Interviewer: The target is the twitching motility protein PilT: MISIIAGPKGSGKTKKLINMANKDVESSKGNVIFVDDDKRHMYDLRHDLRFISMDEYPLKNADEFFGFLCGILSNDYDINKIYIDGLFKVMQANHDDIPKFIDKLKSISESYNIDFIMTISCTKNELNEDMHQYLI

The starting antibody Fv, with heavy (HC) and light (LC) chains each numbered sequentially, is: VH: QVQLVQSGAEVKKPGSSVKVSCKASGGTLTYYYIHWVRQAPGQGLEWIGRIYPDSGKTNYNQKFKGRATITADKSTSTAYMELSSLRSEDTAVYYCARVPIFKFSDSDYWGQGTLVTVSS VL: QIQLTQSPSSLSASVGDRVTITCSASSSVFFVYWYQQKPGKAPKAWIYYADFLQSGVPSRFSGSGSGTDYTLTISSLQPEDFATYYCQQRNRFPFTFGGGTKVEIK

In silico complex, binder last:
């Protein structure tokens, strides 16, 4: 399942995502991964979450980030949820690249039964209507 | 603050149709969904469907597919819900609601409701 | 479709009581929304994203939960809190509401 929390910068999306991830790891039967662009929130997350800071990896675009996610999945068969905070920053792309990226994630989510929960900082006119189906 | 003002109560015969209006004032419909929800007397809430007025795109509860038609007129900031082939079990209060696409720092606002009574 | 089962369907409580209302989903959702409805009135948005209070909602209200199990709690019931409370999911079409929990003064 693909879900997106969208809104302007500073609206509380990251705090909500952290709270969800911390609660999920308490009850999850599989591994829970939290991806962020840097380490600012690392100490707000439970230690039994797998935290990934993208500032440690020299990725250039959305395709490289997708490949990175596939690499993670190939090494861990027990992943059931992936939280991605700040999707634009993490994949170093703009709002026009989001639909293609989400289509790729949807294929993975269905094939491996993995939930993707993501935050996107944008204005209302920057979000494609095709993404409304994933907004929560 | 936005207000959603709905059309007045209606009494209808079985087999007829009803069209309820929902006019927004003091706010915009741009980047909002208009949802339609009904509540039969003494019962809970039931989602009928929604429209995105910017594009006219709709989503329906399959229970009402073929009977419910949701439309919007952006120039008048008005949404409509038409329900055809009315039956006595369609007697309910019909609500419209303006629902933001971004939930943080914005809220759902509901119209006052429209009582539709279906009786012979 | 995702069914939401609220429990209890009704309750009677005294002013000052702690009240807990549950909402159980037939399959996992990321959140529920909570609404308050008073007799003869439209529902009001009350809690969004499972645990965020809408503007103007008293701090005695709280929400919690994840997956299939969600709660609305009133820490100290007040006379103005007598209403029916509904949960809603917006993860999958059709969007569905719980059956409601009516809170009455004893």
């Amino acid at each position: 399942m693909i879900s997106i929390i969208a809104g302007p910068k500073g609206s509380g999306k990251t705090k909500k995502l952290i709270n969800m991830a911390n609660k999920d790891v308490e009850s999850s039967k599989g591994n829970v991964i939290f991806v962020d662009d840097d380490k600012r929130h690392m100490y707000d997350l439970r230690h039994d979450l797998r935290f990934i800071s993208m500032d440690e990896y020299p990725l250039k675009n959305a395709d490289e980030f997708f490949g990175f996610l596939c690499g993670i999945l190939s090494n861990d068969y027990d992943i059931n949820k992936i939280y991605i905070d700040g999707l634009f920053k993490v994949m170093q792309a703009n709002h026009d690249d989001i639909p293609k990226f989400i289509d790729k994630l949807k294929s993975i989510s269905e094939s491996y039964n993995i939930d993707f929960i993501m935050t996107i900082s944008c204005t209302k006119n920057e979000l494609n209507e095709d993404m409304h189906q994933y907004l929560i | 603050q936005v207000q959603l003002v709905q059309s007045g109560a209606e009494v209808k015969k079985p087999g007829s149709s009803v069209k309820v209006s929902c006019k927004a004032s003091g706010g915009t419909l741009t980047y909002y969904y208009i949802h339609w929800v009904r509540q039969a007397p003494g019962q809970g809430l039931e989602w009928i469907g929604r429209i995105y007025p910017d594009s006219g795109k709709t989503n329906y509860n399959q229970k009402f597919k073929g009977r419910a038609t949701i439309t919007a007129d952006k120039s008048t900031s008005t949404a409509y819900m038409e329900l055809s082939s009315l039956r006595s079990e369609d007697t309910a209060v019909y609500y419209c609601a303006r629902v933001p696409i971004f939930k943080f720092s914005d809220s759902d606002y509901w119209g006052q409701g429209t009582l539709v009574t279906v009786s012979s | 479709q995702i069914q939401l089962t609220q429990s209890p369907s009704s309750l009677s409580a005294s002013v000052g009581d702690r009240v807990t209302i549950t909402c159980s989903a037939s399959s996992s959702v990321f959140f529920v929304y909570w609404y308050q409805q008073k007799p003869g009135k439209a529902p009001k948005a009350w809690i969004y994203y499972a645990d965020f209070l809408q503007s103007g909602v008293p701090s005695r209200f709280s929400g919690s939960g994840s997956g299939t199990d969600y709660t609305l709690t009133i820490s100290s019931l007040q006379p103005e809190d007598f209403a029916t409370y509904y949960c809603q999911q917006r993860n999958r079409f059709p969007f569905t509401f719980g059956g409601g929990t009516k809170v009455e003064i004893k």

Designer: All structures and binding outcomes here are computed predictions, not laboratory measurements.

Interviewer: Is LC Y49F likely to reinforce the interaction with PilT?

Designer: No, it likely undermines it severely. In CDR-L2, LC Tyr49 touches PilT's Ile5, Lys16 and Ile136 and hydrogen-bonds to the Ile136 backbone. Phenylalanine lacks only the hydroxyl, yet no reliable binding geometry emerges, suggesting that this bond is an anchor.

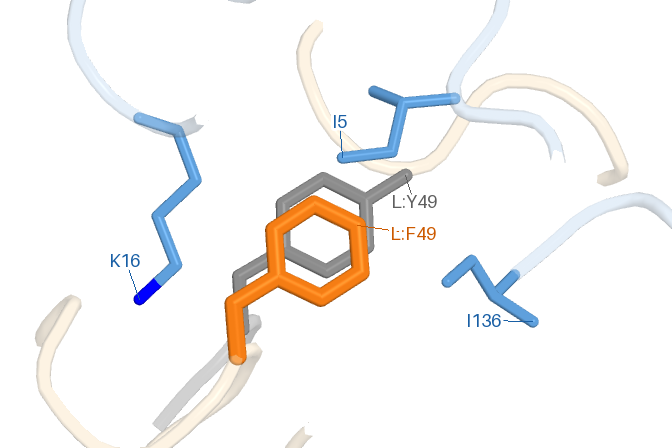
LC Y49F beside PilT's Ile5, Lys16 and Ile136, with the old side chain gray, the new orange and target residues blue. Only one of the repeated predictions is pictured each time, with dashes for its possible hydrogen bonds; the text counts only contacts that most of the models share.

Interviewer: Should HC Y52Q with LC F31W keep, gain or lose binding?

Designer: It is likely to lose a great deal. HC Tyr52 rests against PilT's Glu129 and His132, and LC Phe31 against its Ile5, Lys16, Met20 and Ile136. The mutant's placement is uncertain; losing one ring or enlarging the other could be responsible.

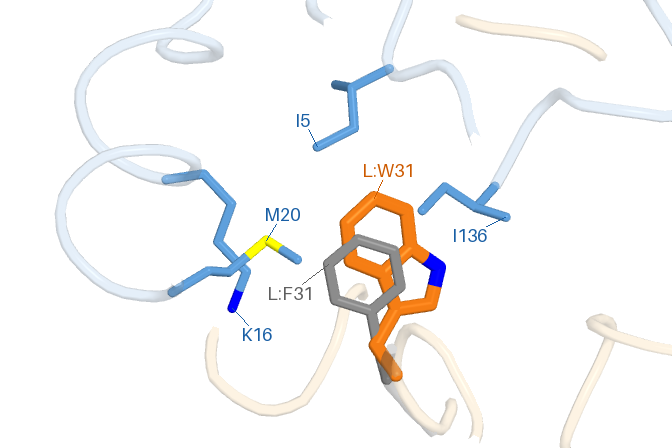
LC F31W overlaid on the parent's pose, near PilT's Ile5, Lys16, Met20 and Ile136.

Interviewer: True or false: HC Y33V with HC S55Y binds less tightly than the parent.

Designer: True, far less tightly in the prediction. HC Tyr33 hydrogen-bonds to PilT's His132, and HC Ser55 to its Glu129. Valine cannot make the first bond and tyrosine may be too long for the second, though there is no dependable pose to check.

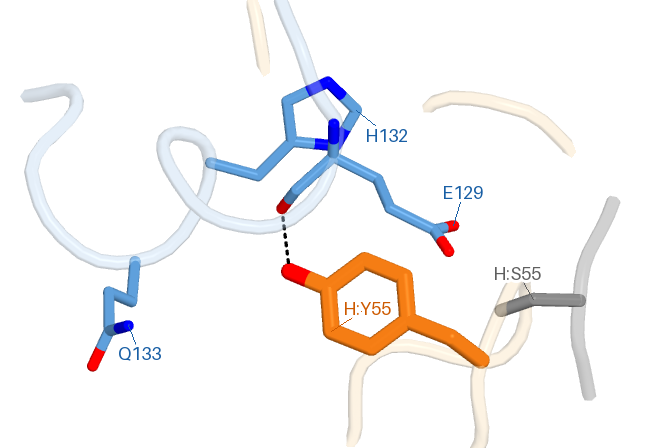
HC S55Y with PilT's Glu129, His132 and Gln133.

Interviewer: Is LC F52W likely to strengthen the interaction?

Designer: Yes, it likely does, and this mutant becomes the parent. Both rings lie against PilT's Lys16. Elsewhere, HC Lys103 gains contact with PilT's Ile136, while LC Phe30 and Phe31 give up some packing. The broader ring may cover the lysine better, but the contacts offer no clear explanation.

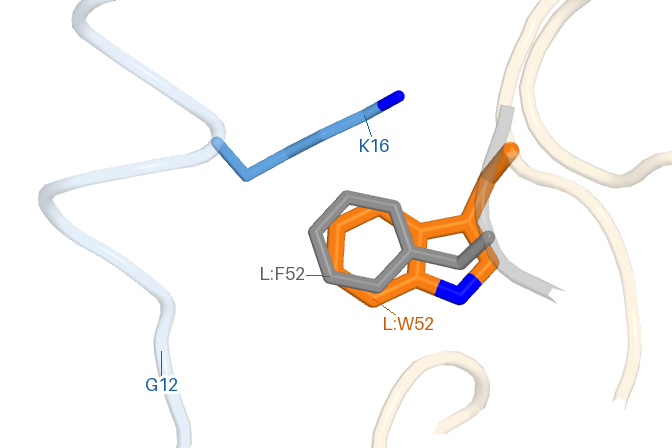
LC F52W beside PilT's Gly12 and Lys16.

Interviewer: Is LC Y49R expected to keep, gain or lose binding?

Designer: It is expected to lose heavily, with no trustworthy pose. Arginine can donate hydrogen bonds, but its flexible, charged side chain probably cannot reproduce tyrosine's combination of packing and bonding at PilT's Ile136.

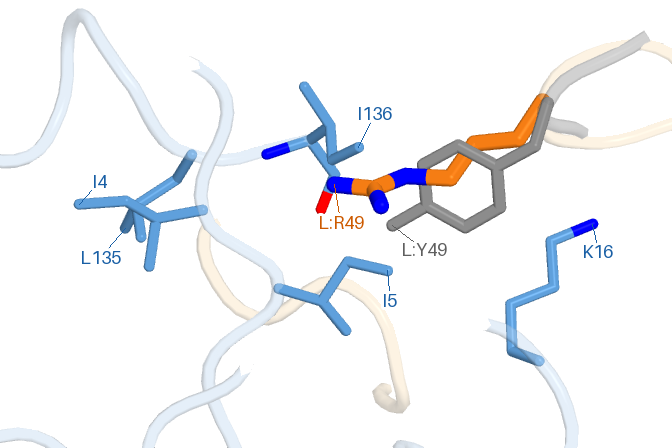
LC Y49R overlaid on the parent's pose, near PilT's Ile5, Lys16 and Ile136.

Interviewer: True or false: combining HC Y52Q, LC F30T and LC Y49G loosens binding.

Designer: True, predicted binding is much weaker. The mutations remove rings that meet PilT at Glu129 and His132, at Met1 through Ser3, and at Ile136, respectively. No convincing complex emerges, and losing LC Tyr49 might alone account for that.

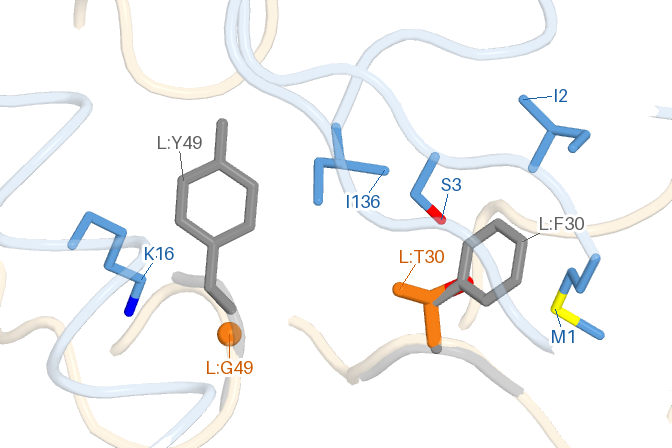
LC F30T and Y49G overlaid on the parent's pose, with PilT's Met1, Ile2, Ser3, Lys16 and Ile136.

Interviewer: Is LC Y49I likely to reinforce the interaction?

Designer: No, it likely undermines it badly, leaving the pose unresolved. Isoleucine is hydrophobic but cannot replace tyrosine's hydrogen bond to PilT's Ile136 backbone. As with phenylalanine, a nonpolar surface seems insufficient.

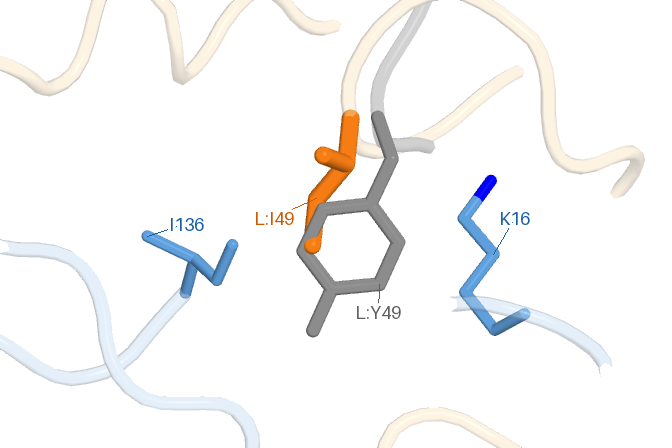
LC Y49I overlaid on the parent's pose, beside PilT's Lys16 and Ile136.

Interviewer: Would HC Y52S, HC F102W and LC N91L together keep, gain or lose binding?

Designer: They would likely lose much of it. HC Phe102, in CDR-H3, nestles among PilT residues including Ala6, Gly7, Cys122 and Leu127, where tryptophan may not fit. Serine also removes the HC Tyr52 ring, while LC Asn91 only grazes PilT's Met1. With combined mutations and no reliable pose, the cause stays open.

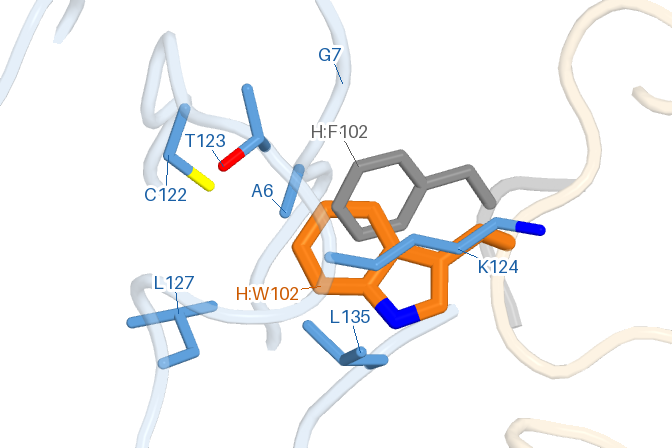
HC F102W among PilT's Ala6, Gly7, Cys122, Lys124 and Leu127.

Interviewer: True or false: HC F104D with LC F30Y binds less tightly than the parent.

Designer: False; predicted binding is roughly equal, so the parent stays. HC Phe104 contacts PilT's Ile5 and Ser11 through Lys13. In a shifted pose, aspartate instead meets PilT's Pro8 and forms a salt bridge with its Lys124, while LC Tyr30 hydrogen-bonds to its Ser3. However, LC Asp51 loses its salt bridge to PilT's Lys23, so gains and losses may cancel.

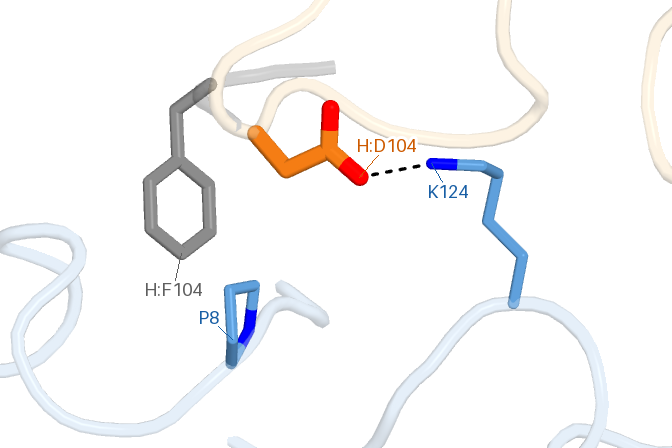
HC F104D near PilT's Pro8 and Lys124, with the parent overlaid on the mutant's pose.

Interviewer: Are HC Y32V, HC F104L and LC Y49F together likely to strengthen the interaction?

Designer: No, they likely weaken it greatly, with no settled geometry. HC Tyr32 only brushes PilT's Lys124, and leucine keeps HC position 104 hydrophobic. The missing LC Tyr49 hydroxyl is the main suspect, since that mutation is damaging alone.

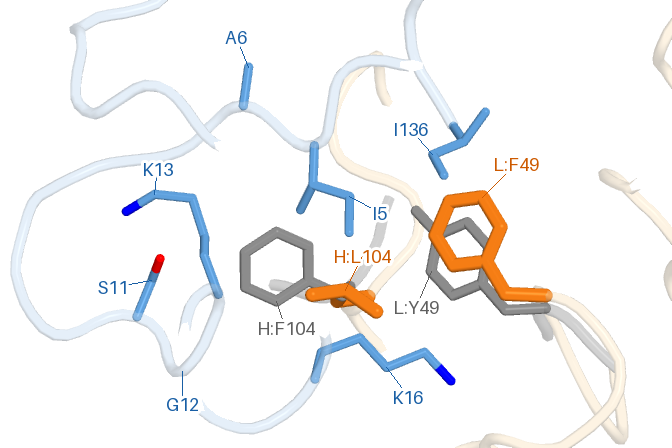
HC F104L and LC Y49F overlaid on the parent's pose, near PilT's Ile5, Ser11, Lys13, Lys16 and Ile136.

Interviewer: What is expected of HC Y33R, I101T and F104W together: binding kept, gained or lost?

Designer: Likely lost, by a wide margin. HC Tyr33 and Ile101 both touch PilT's His132, so replacing them may strip its support, while tryptophan may crowd PilT's Ser11 and Gly12. The pose is too uncertain to tell.

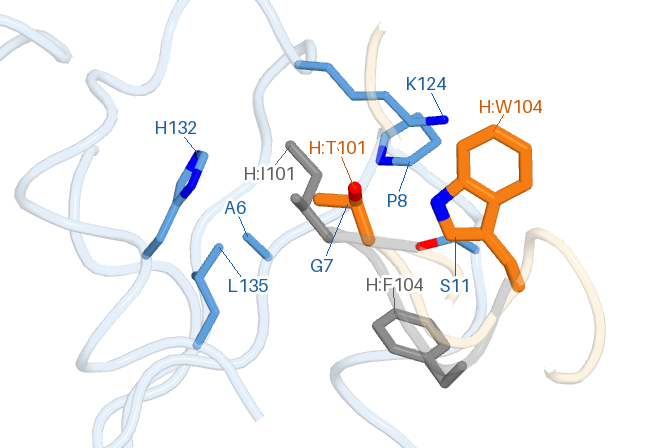
HC F104W and I101T overlaid on the parent's pose, with PilT's Pro8, Ser11, Lys124 and His132.

Interviewer: True or false: HC I101T alone loosens binding.

Designer: True, modelled binding falls sharply, and no dependable pose remains. HC Ile101 lies against PilT's Lys124 and His132. Threonine is similarly branched but smaller and polar, so hydrophobic bulk appears important here.

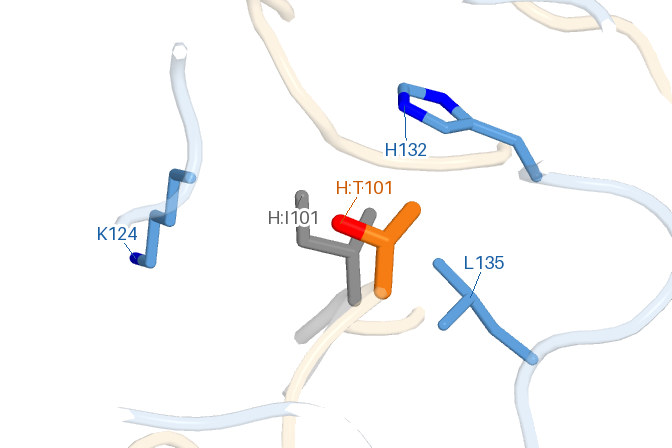
HC I101T beside PilT's Lys124, His132 and Leu135.

Interviewer: Is the interaction likely to be reinforced by HC F104V, HC S105D and LC F30L?

Designer: Yes, likely reinforced, and all three carry forward. HC Val104 still meets PilT's Ile5, Ser11 and Lys13, trading Gly12 for Lys16. HC Asp105 reaches PilT's Ser11, whereas serine has no consistent partner. LC Leu30 keeps only PilT's Met1. A compact hydrophobe and a negative charge may suit this lysine-rich stretch, but no single mutation can take the credit.

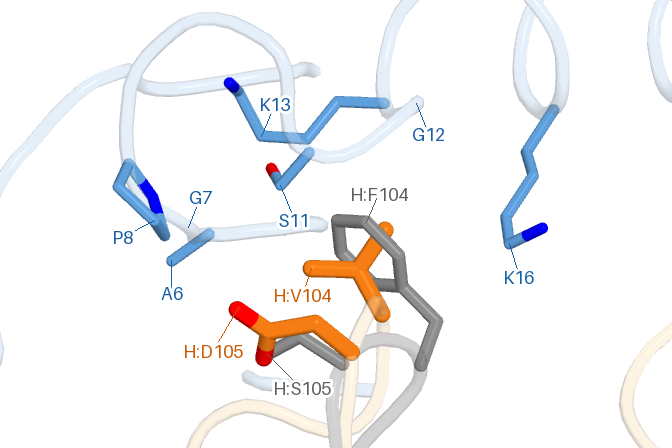
HC F104V and S105D with PilT's Pro8, Ser11, Gly12, Lys13 and Lys16.

Interviewer: Should LC F31L with LC Q54E keep, gain or lose binding?

Designer: It is likely to gain, and it becomes the parent. LC Leu31 retains PilT's Met20 but releases its Ile136, while neither residue at LC position 54 makes lasting contact. Elsewhere, the LC Tyr49 backbone gains a hydrogen bond to PilT's Lys16, LC Leu30 reaches its Ile117 and HC Asp105 its Pro8, though HC Phe102 loses its Leu135. Leucine may let neighbors settle, or glutamate may add favorable charge.

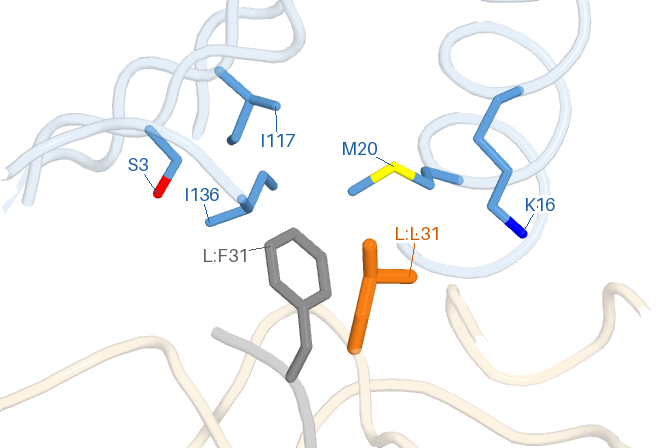
LC F31L among PilT's Ser3, Lys16, Met20, Ile117 and Ile136.

Interviewer: Which design is best overall?

Designer: The one carrying HC F104V and S105D with LC F30L, F31L, F52W and Q54E. It has a confidently modelled interface and is predicted to bind far better than the start: VH: QVQLVQSGAEVKKPGSSVKVSCKASGGTLTYYYIHWVRQAPGQGLEWIGRIYPDSGKTNYNQKFKGRATITADKSTSTAYMELSSLRSEDTAVYYCARVPIFKVDDSDYWGQGTLVTVSS VL: QIQLTQSPSSLSASVGDRVTITCSASSSVLLVYWYQQKPGKAPKAWIYYADWLESGVPSRFSGSGSGTDYTLTISSLQPEDFATYYCQQRNRFPFTFGGGTKVEIK

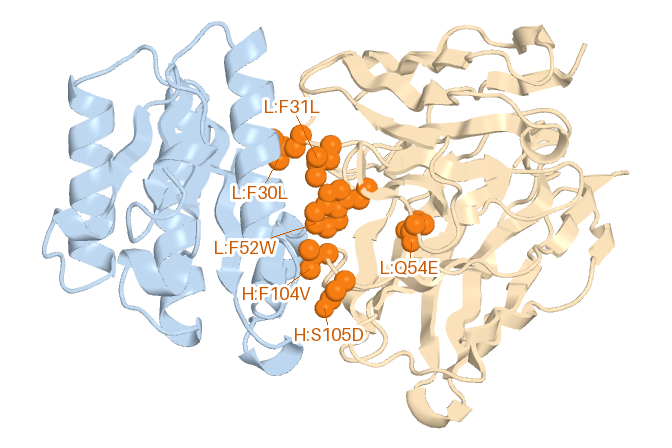
The final complex, with PilT pale blue, the antibody pale orange and side chains differing from the start as orange spheres.

Interviewer: What does PilT want from a binder?

Designer: The predictions most clearly favor LC Tyr49, whose hydroxyl reaches PilT's Ile136 backbone, hydrophobic HC Ile101 against its Lys124 and His132, and a broad LC Trp52 ring on its Lys16.

Less directly, they support keeping aromatic HC Tyr33 and Tyr52 and small, polar HC Ser55 around PilT's Glu129 and His132, HC Phe102 in its niche, and acidic LC Asp51 facing PilT's Lys16 and Lys23. In combination, they favor modest aliphatic side chains at HC 104, LC 30 and LC 31, with acids at HC 105 and LC 54. They argue against replacing LC Tyr49, making HC 101 small and polar, or removing the rings around PilT's His132.